# Editing a helical minibinder against a bacterial lytic transglycosylase

The binder covered a largely helical surface of a bacterial lytic transglycosylase, where tyrosines, valines and a tryptophan lay alongside serines and acidic residues.

Target sequence: MTGVALVLLTTVQPALADCFDDAGTYQSVNPNVLRAIAWYESKGDPTAVHRNSNGSIDVGELQINSIHFPELEAYGVSPSSLRDQCVNIYVAAWHLKQKMIKYGNTWDAIGSYHSETPRQRDQYARAIQGILASWGLVSPR

Starting binder, 65 residues: MTEEEEAEERARRSAEVLDRLMRRRGASMSEEARRALISFFAGPFKEVFGAPDPRFAELRRRYLR

Predicted complex (target, then binder):
Amino acid sequence: MTGVALVLLTTVQPALADCFDDAGTYQSVNPNVLRAIAWYESKGDPTAVHRNSNGSIDVGELQINSIHFPELEAYGVSPSSLRDQCVNIYVAAWHLKQKMIKYGNTWDAIGSYHSETPRQRDQYARAIQGILASWGLVSPR
Amino acid sequence: MTEEEEAEERARRSAEVLDRLMRRRGASMSEEARRALISFFAGPFKEVFGAPDPRFAELRRRYLR
Repeated sequence: MTGVALVLLTTVQPALADCFDDAGTYQSVNPNVLRAIAWYESKGDPTAVHRNSNGSIDVGELQINSIHFPELEAYGVSPSSLRDQCVNIYVAAWHLKQKMIKYGNTWDAIGSYHSETPRQRDQYARAIQGILASWGLVSPR
Repeated sequence: MTEEEEAEERARRSAEVLDRLMRRRGASMSEEARRALISFFAGPFKEVFGAPDPRFAELRRRYLR
């Protein structure tokens, strides 16, 4: 069943090692959480740009907020590069990892990706949990 | 294992991950995007080691103009 010809016919398998999987492995964060964030934030659109009421902007598939741009520029990451899908995913994975360092591997860390304000944090975490549950990746809660 | 040995292992693994990423996707990325990723991977180790890590300097030479 799994012969050489079958491997060639399933060349789509290398596509499973996309930047979500790579960035998740690199940062030791769940790649499916990153996918859920991307879905929630932009429906997977790497060109998405949204302006917030406070004048900041969110850029790319995982909606990296411009408040982070000075720090990213210090690392050599230009704001315009955030429209590249892989750049955006790796930056988002790093941001999520920082939250997990601070709060542990918890729903609070996931919610804090969006906001440190408890109400907004908890709403965001529930939204991400709901998406993951709808994908069959976590139990409904 | 010492803290220094752990940081060295992380740097080695990070450079390998980046090299693999550039081989798989680098040609389809803009120069700006490649530069951003290489800089992003290298940044934490510059601060940890107090100097630029030669593994990332090599990756800059290999994948950037």

Every structure and binding outcome described here was computed rather than measured.

The binder used two helices. From the first, Ser14 hydrogen-bonded to target Tyr26, Leu21 lay against target Tyr90, and Arg24 formed a salt bridge with target Asp22. The second ran across the valines and aromatic rings, with Phe40 among target Tyr75, Val77, Val91 and Trp94.

Each variant carried one edit to the reference, meaning the best design so far, and was compared with it. The starting binder was the initial reference.

## E32Q

The binder bearing E32Q was predicted to engage the target far less tightly than the reference did. Glu32, in the second helix, had hydrogen-bonded to target Ser78 and Ser80 and touched Ser81. The variant could not be placed on the target with confidence. Glutamine is similar in size but neutral, which suggests that the serine hydroxyls favored a charged acceptor.

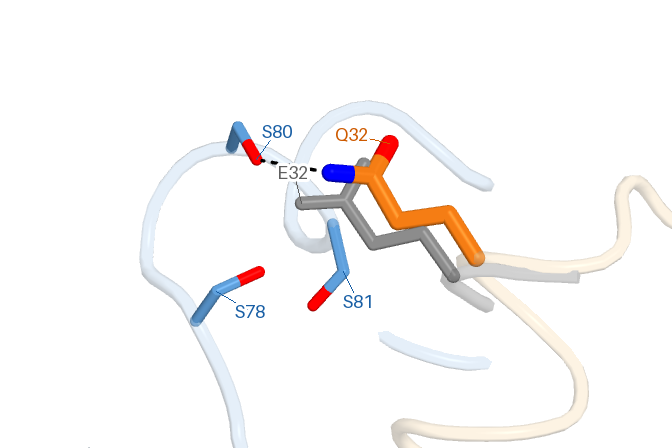
E32Q with target Ser78, Ser80 and Ser81, showing the old side chain in gray, the new one in orange and target residues in blue. Throughout, dashed lines are the polar contacts of just the one model drawn; the description keeps to bonds found in a majority of the models.

## F41W

F41W appeared strongly detrimental to predicted binding. Phe41, in the second helix, had rested against target Tyr26 and Tyr90. Tryptophan kept both partners, and binder Arg20 gained a salt bridge to target Asp22, so the contacts did not explain the loss.

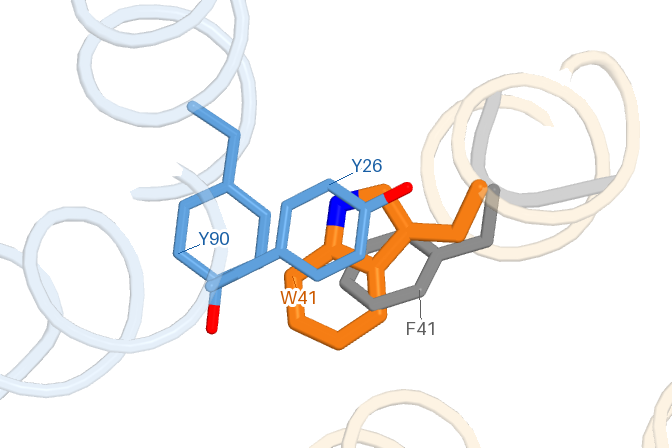
F41W with target Tyr26 and Tyr90.

## F45M

In the predictions, F45M appeared to compromise binding. Phe45, in the second helix, had only grazed target Tyr26, and methionine made no lasting contact. The ring may have helped support the neighboring interface.

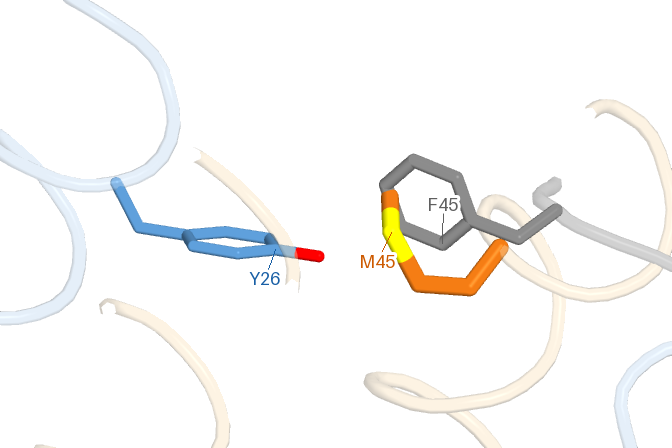
F45M with target Tyr26.

## M29E

As modelled, M29E probably left the binder holding the target much less tightly. Met29, in a loop, had brushed target Asp84 and Val87, and the variant had no reliable placement. A carboxylate would plausibly be repelled by the aspartate and poorly matched to the valine.

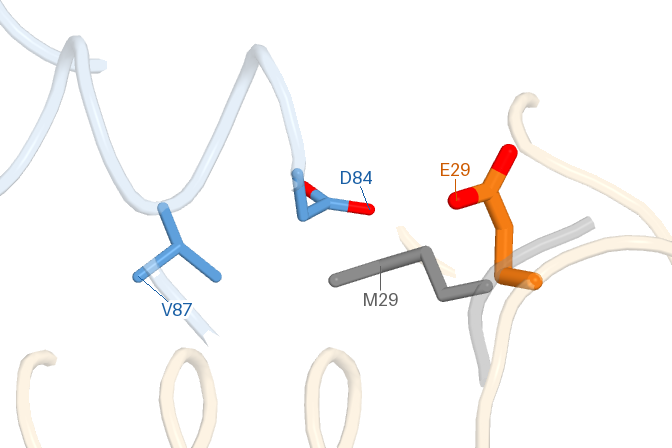
M29E with target Asp84 and Val87.

## R25Y

The R25Y variant was predicted to engage the target less tightly than the reference did. Arg25, in the first helix, had lain against target Asp18 and Cys19. Tyrosine kept these contacts, reached target Cys86 and hydrogen-bonded to the backbone of target Ala17. Elsewhere, binder Met29 settled against target Asp84, while binder Glu32 lost its packing against target Ser80. Removing a positive charge near acidic residues may have outweighed the additions.

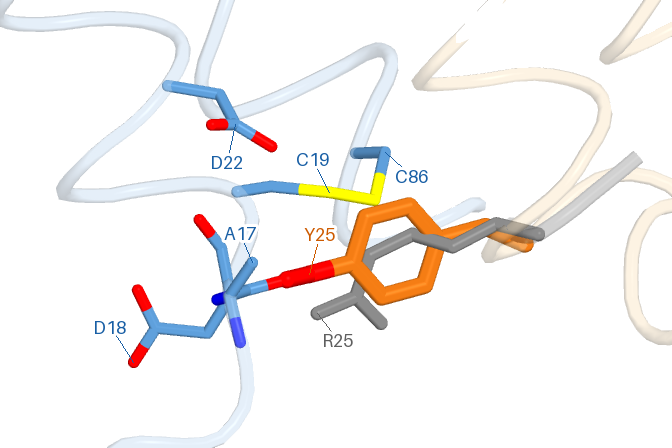
R25Y with target Ala17, Asp18, Cys19, Asp22 and Cys86.

## A33L

A33L appeared highly detrimental to computed binding. Ala33, in the second helix, had sat against target Asp84, and no dependable complex emerged with leucine. There was probably little room for a bulky hydrophobic group beside that aspartate.

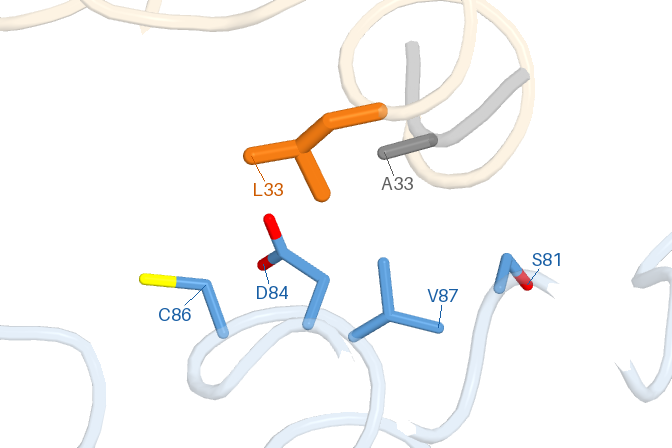
A33L with target Ser81, Asp84, Cys86 and Val87.

## A36Q

According to the calculations, A36Q appeared to compromise binding severely. The methyl group of Ala36, in the second helix, had nestled against target Val77 and Val87. The variant's position was uncertain, but a long polar side chain seemed ill suited to this close hydrophobic contact.

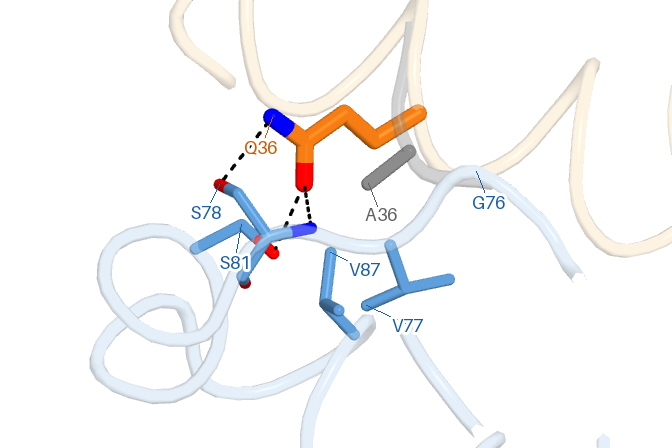
A36Q with target Gly76, Val77, Ser78, Ser81 and Val87.

## E32T

E32T was expected to leave the binder attached less tightly. Threonine only skimmed target Ser78 and Ser81, and the glutamate's hydrogen bonds to target Ser78 and Ser80 disappeared. Threonine can form such bonds, but here it was probably too short, besides lacking the charge.

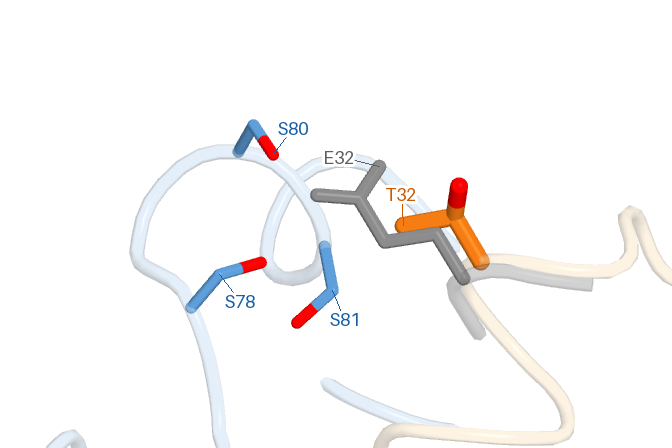
E32T with target Ser78, Ser80 and Ser81.

## S39R

With S39R, the binder was predicted to engage the target far more weakly than the reference did. Ser39, in the second helix, had lain against target Gly76, and the variant gave no trustworthy bound arrangement. Glycine lets a partner approach closely, so arginine may have been too large.

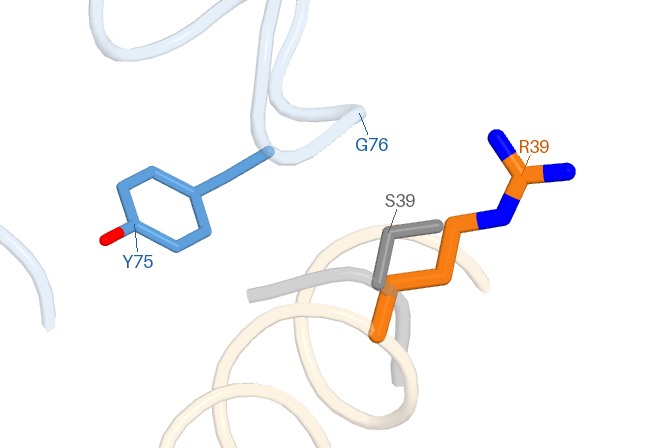
S39R with target Tyr75 and Gly76.

## F41E

F41E appeared detrimental to modelled binding. Where phenylalanine had pressed against target Tyr26 and Tyr90, glutamate only brushed Tyr26 and Tyr75. Binder Val17 and Leu18 gained contacts with target Asp22 and Tyr90, respectively, but apparently could not replace the ring. Since tryptophan had also fared poorly, both shape and hydrophobicity seemed to matter.

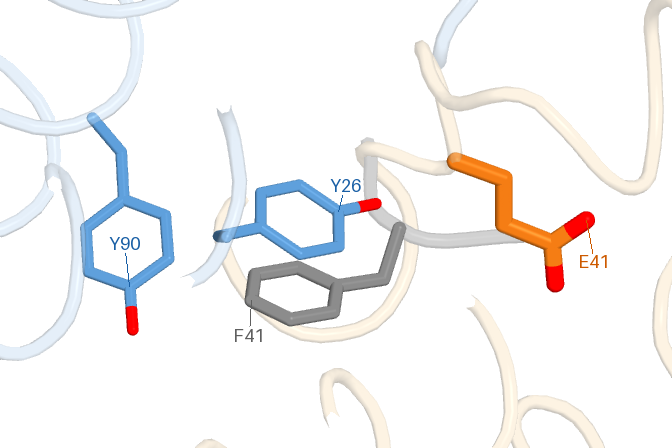
F41E with target Tyr26 and Tyr90.

## L37F

The predictions indicated that L37F greatly compromised binding. Leu37, in the second helix, had fitted against target Val87 and Tyr90, whereas the variant could not be positioned reliably. Phenylalanine is also hydrophobic, so its larger, rigid ring was the likelier problem.

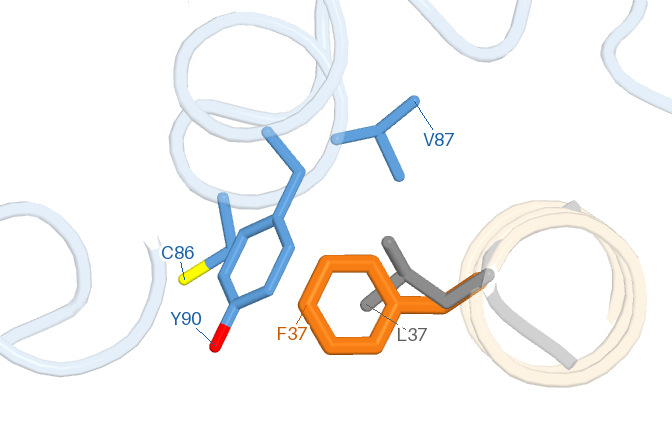
L37F with target Cys86, Val87 and Tyr90.

## A36I

As computed, A36I probably left the binder gripping the target much less tightly. Alanine's contact with target Val77 and Val87 gave way to an uncertain complex. Polar glutamine and hydrophobic isoleucine had now both done badly here, pointing to size as the constraint.

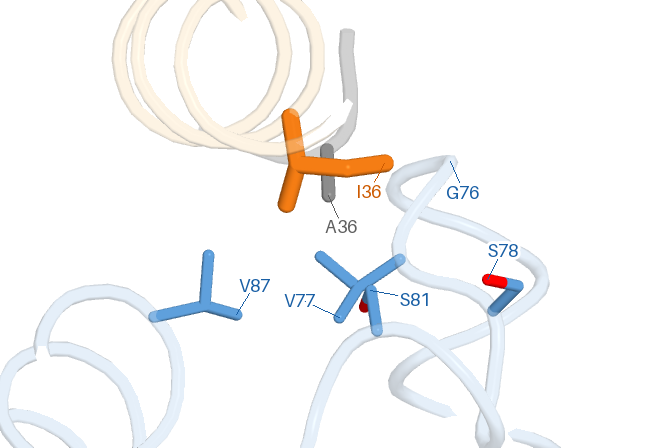
A36I with target Gly76, Val77, Ser78, Ser81 and Val87.

## E32R

The binder bearing E32R was predicted to engage the target far less tightly than the reference, still the starting design. No convincing placement emerged. Arginine's side chain cannot accept the hydrogen bonds that glutamate had received from target Ser78 and Ser80, consistent with a preference for the carboxylate.

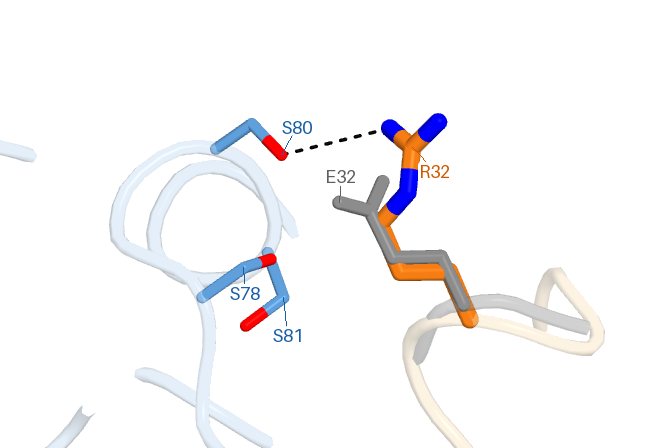
E32R with target Ser78, Ser80 and Ser81.

## R13Y

R13Y appeared strongly beneficial to predicted binding. Arg13, in the first helix, had made no persistent target contact, whereas tyrosine lay against target Tyr26. The new ring probably extended the aromatic cluster around a residue already met by binder Ser14 and Phe41. This variant became the reference.

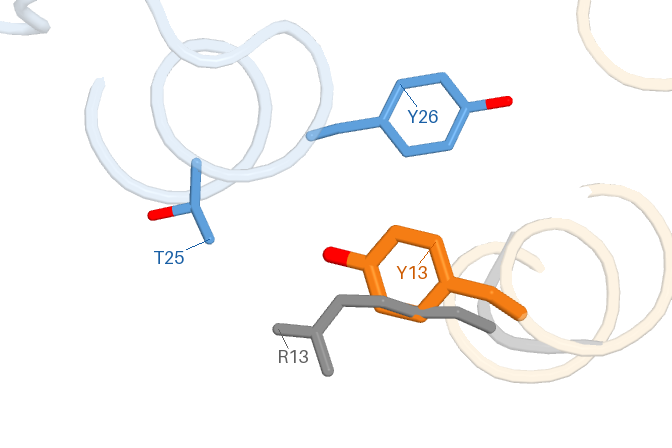
R13Y with target Thr25 and Tyr26.

## R25G

In the calculations, R25G appeared to compromise binding heavily. In the new reference, Arg25 had hydrogen-bonded to the backbone of target Ala17 and touched target Asp18 and Cys19. The variant's placement was unresolved. Glycine removed the side chain and may also have loosened the helix, and the edit was not kept.

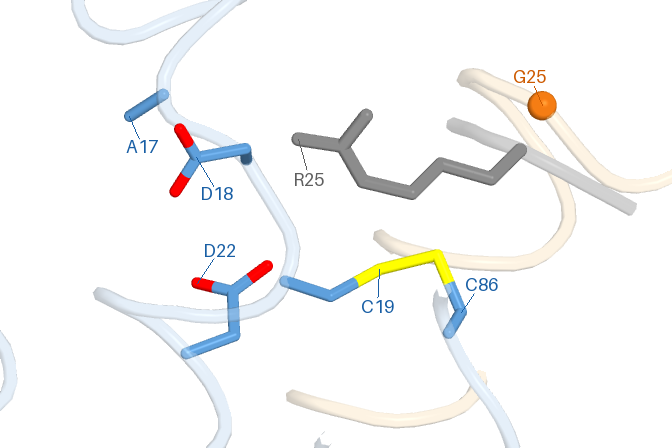
R25G with target Ala17, Asp18, Cys19, Asp22 and Cys86.

## G43L

G43L was expected to leave the binder holding the target about as tightly as before. Gly43, in the second helix, had scarcely reached target Tyr75. Leucine made fuller contact with it, and binder Met29 came against target Cys86. These additions brought no clear benefit, for reasons the contacts did not reveal, and the reference was unchanged.

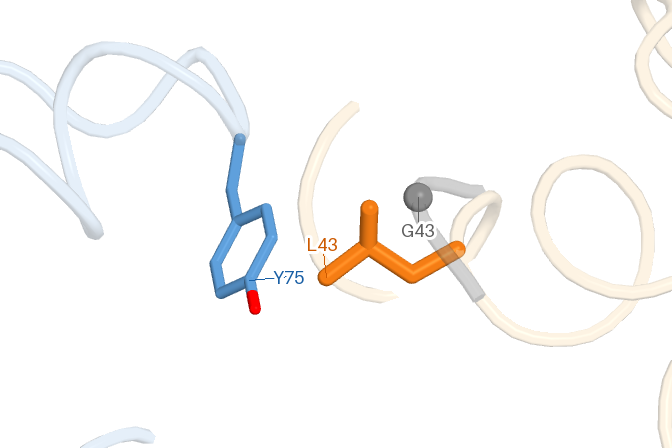
G43L with target Tyr75.

## P44T

The binder bearing P44T was predicted to engage the target more tightly than the reference did. Pro44, in the second helix, had only grazed target Tyr75, while threonine rested against both Tyr75 and Trp94. Binder Arg10 also came against target Tyr26 and hydrogen-bonded to its backbone. The gain may have come from these contacts, from relieving proline's constraint on the helix, or both. The edit was kept.

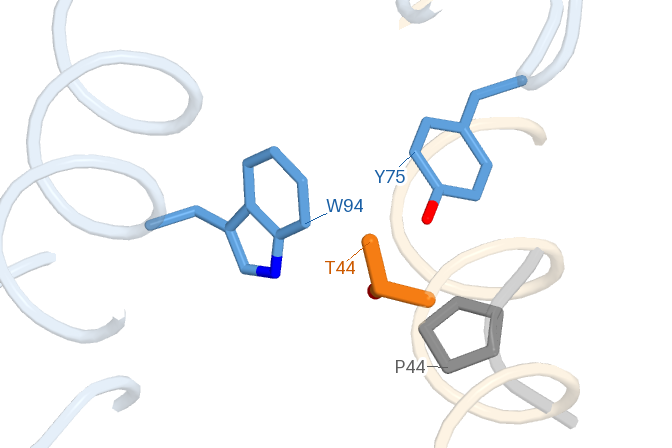
P44T with target Tyr75 and Trp94.

## The design with R13Y and P44T

The best design carried R13Y and P44T. It was predicted to bind far better than the starting binder, and its interface was modelled with confidence.

Final sequence: MTEEEEAEERARYSAEVLDRLMRRRGASMSEEARRALISFFAGTFKEVFGAPDPRFAELRRRYLR

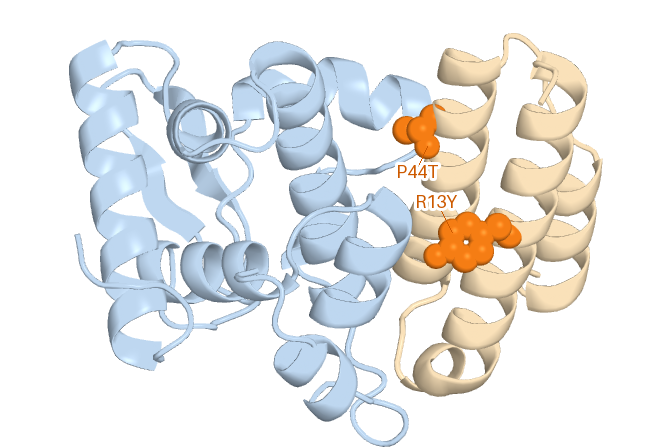
The final complex, with the target in pale blue, the binder in pale orange and the R13Y and P44T side chains as orange spheres.

## What this target wants from a binder

The predictions favored a closely fitted hydrophobic center: binder Leu37 against target Cys86, Val87 and Tyr90, and binder Phe41 against target Tyr26 and Tyr90. Binder Ser14, Val17, Leu21 and Phe40 also lined the final interface, although no variant tested them. Small side chains were favored at binder positions 33, 36 and 39, where the second helix seemed to approach the target closely.

Around this center, the models preferred binder Glu32 facing the target's serines, Arg25 near target Cys19, and the original Met29 and Phe45. Both gains came from positions with little prior contact, where binder Tyr13 reached target Tyr26 and binder Thr44 reached target Tyr75 and Trp94. Extra contact alone was not enough, as R25Y and G43L showed.

The predictions argued against enlarging binder residues 33, 36, 37, 39 or 41, placing glutamate at 29 or 41, and giving up the charged side chains at 25 and 32.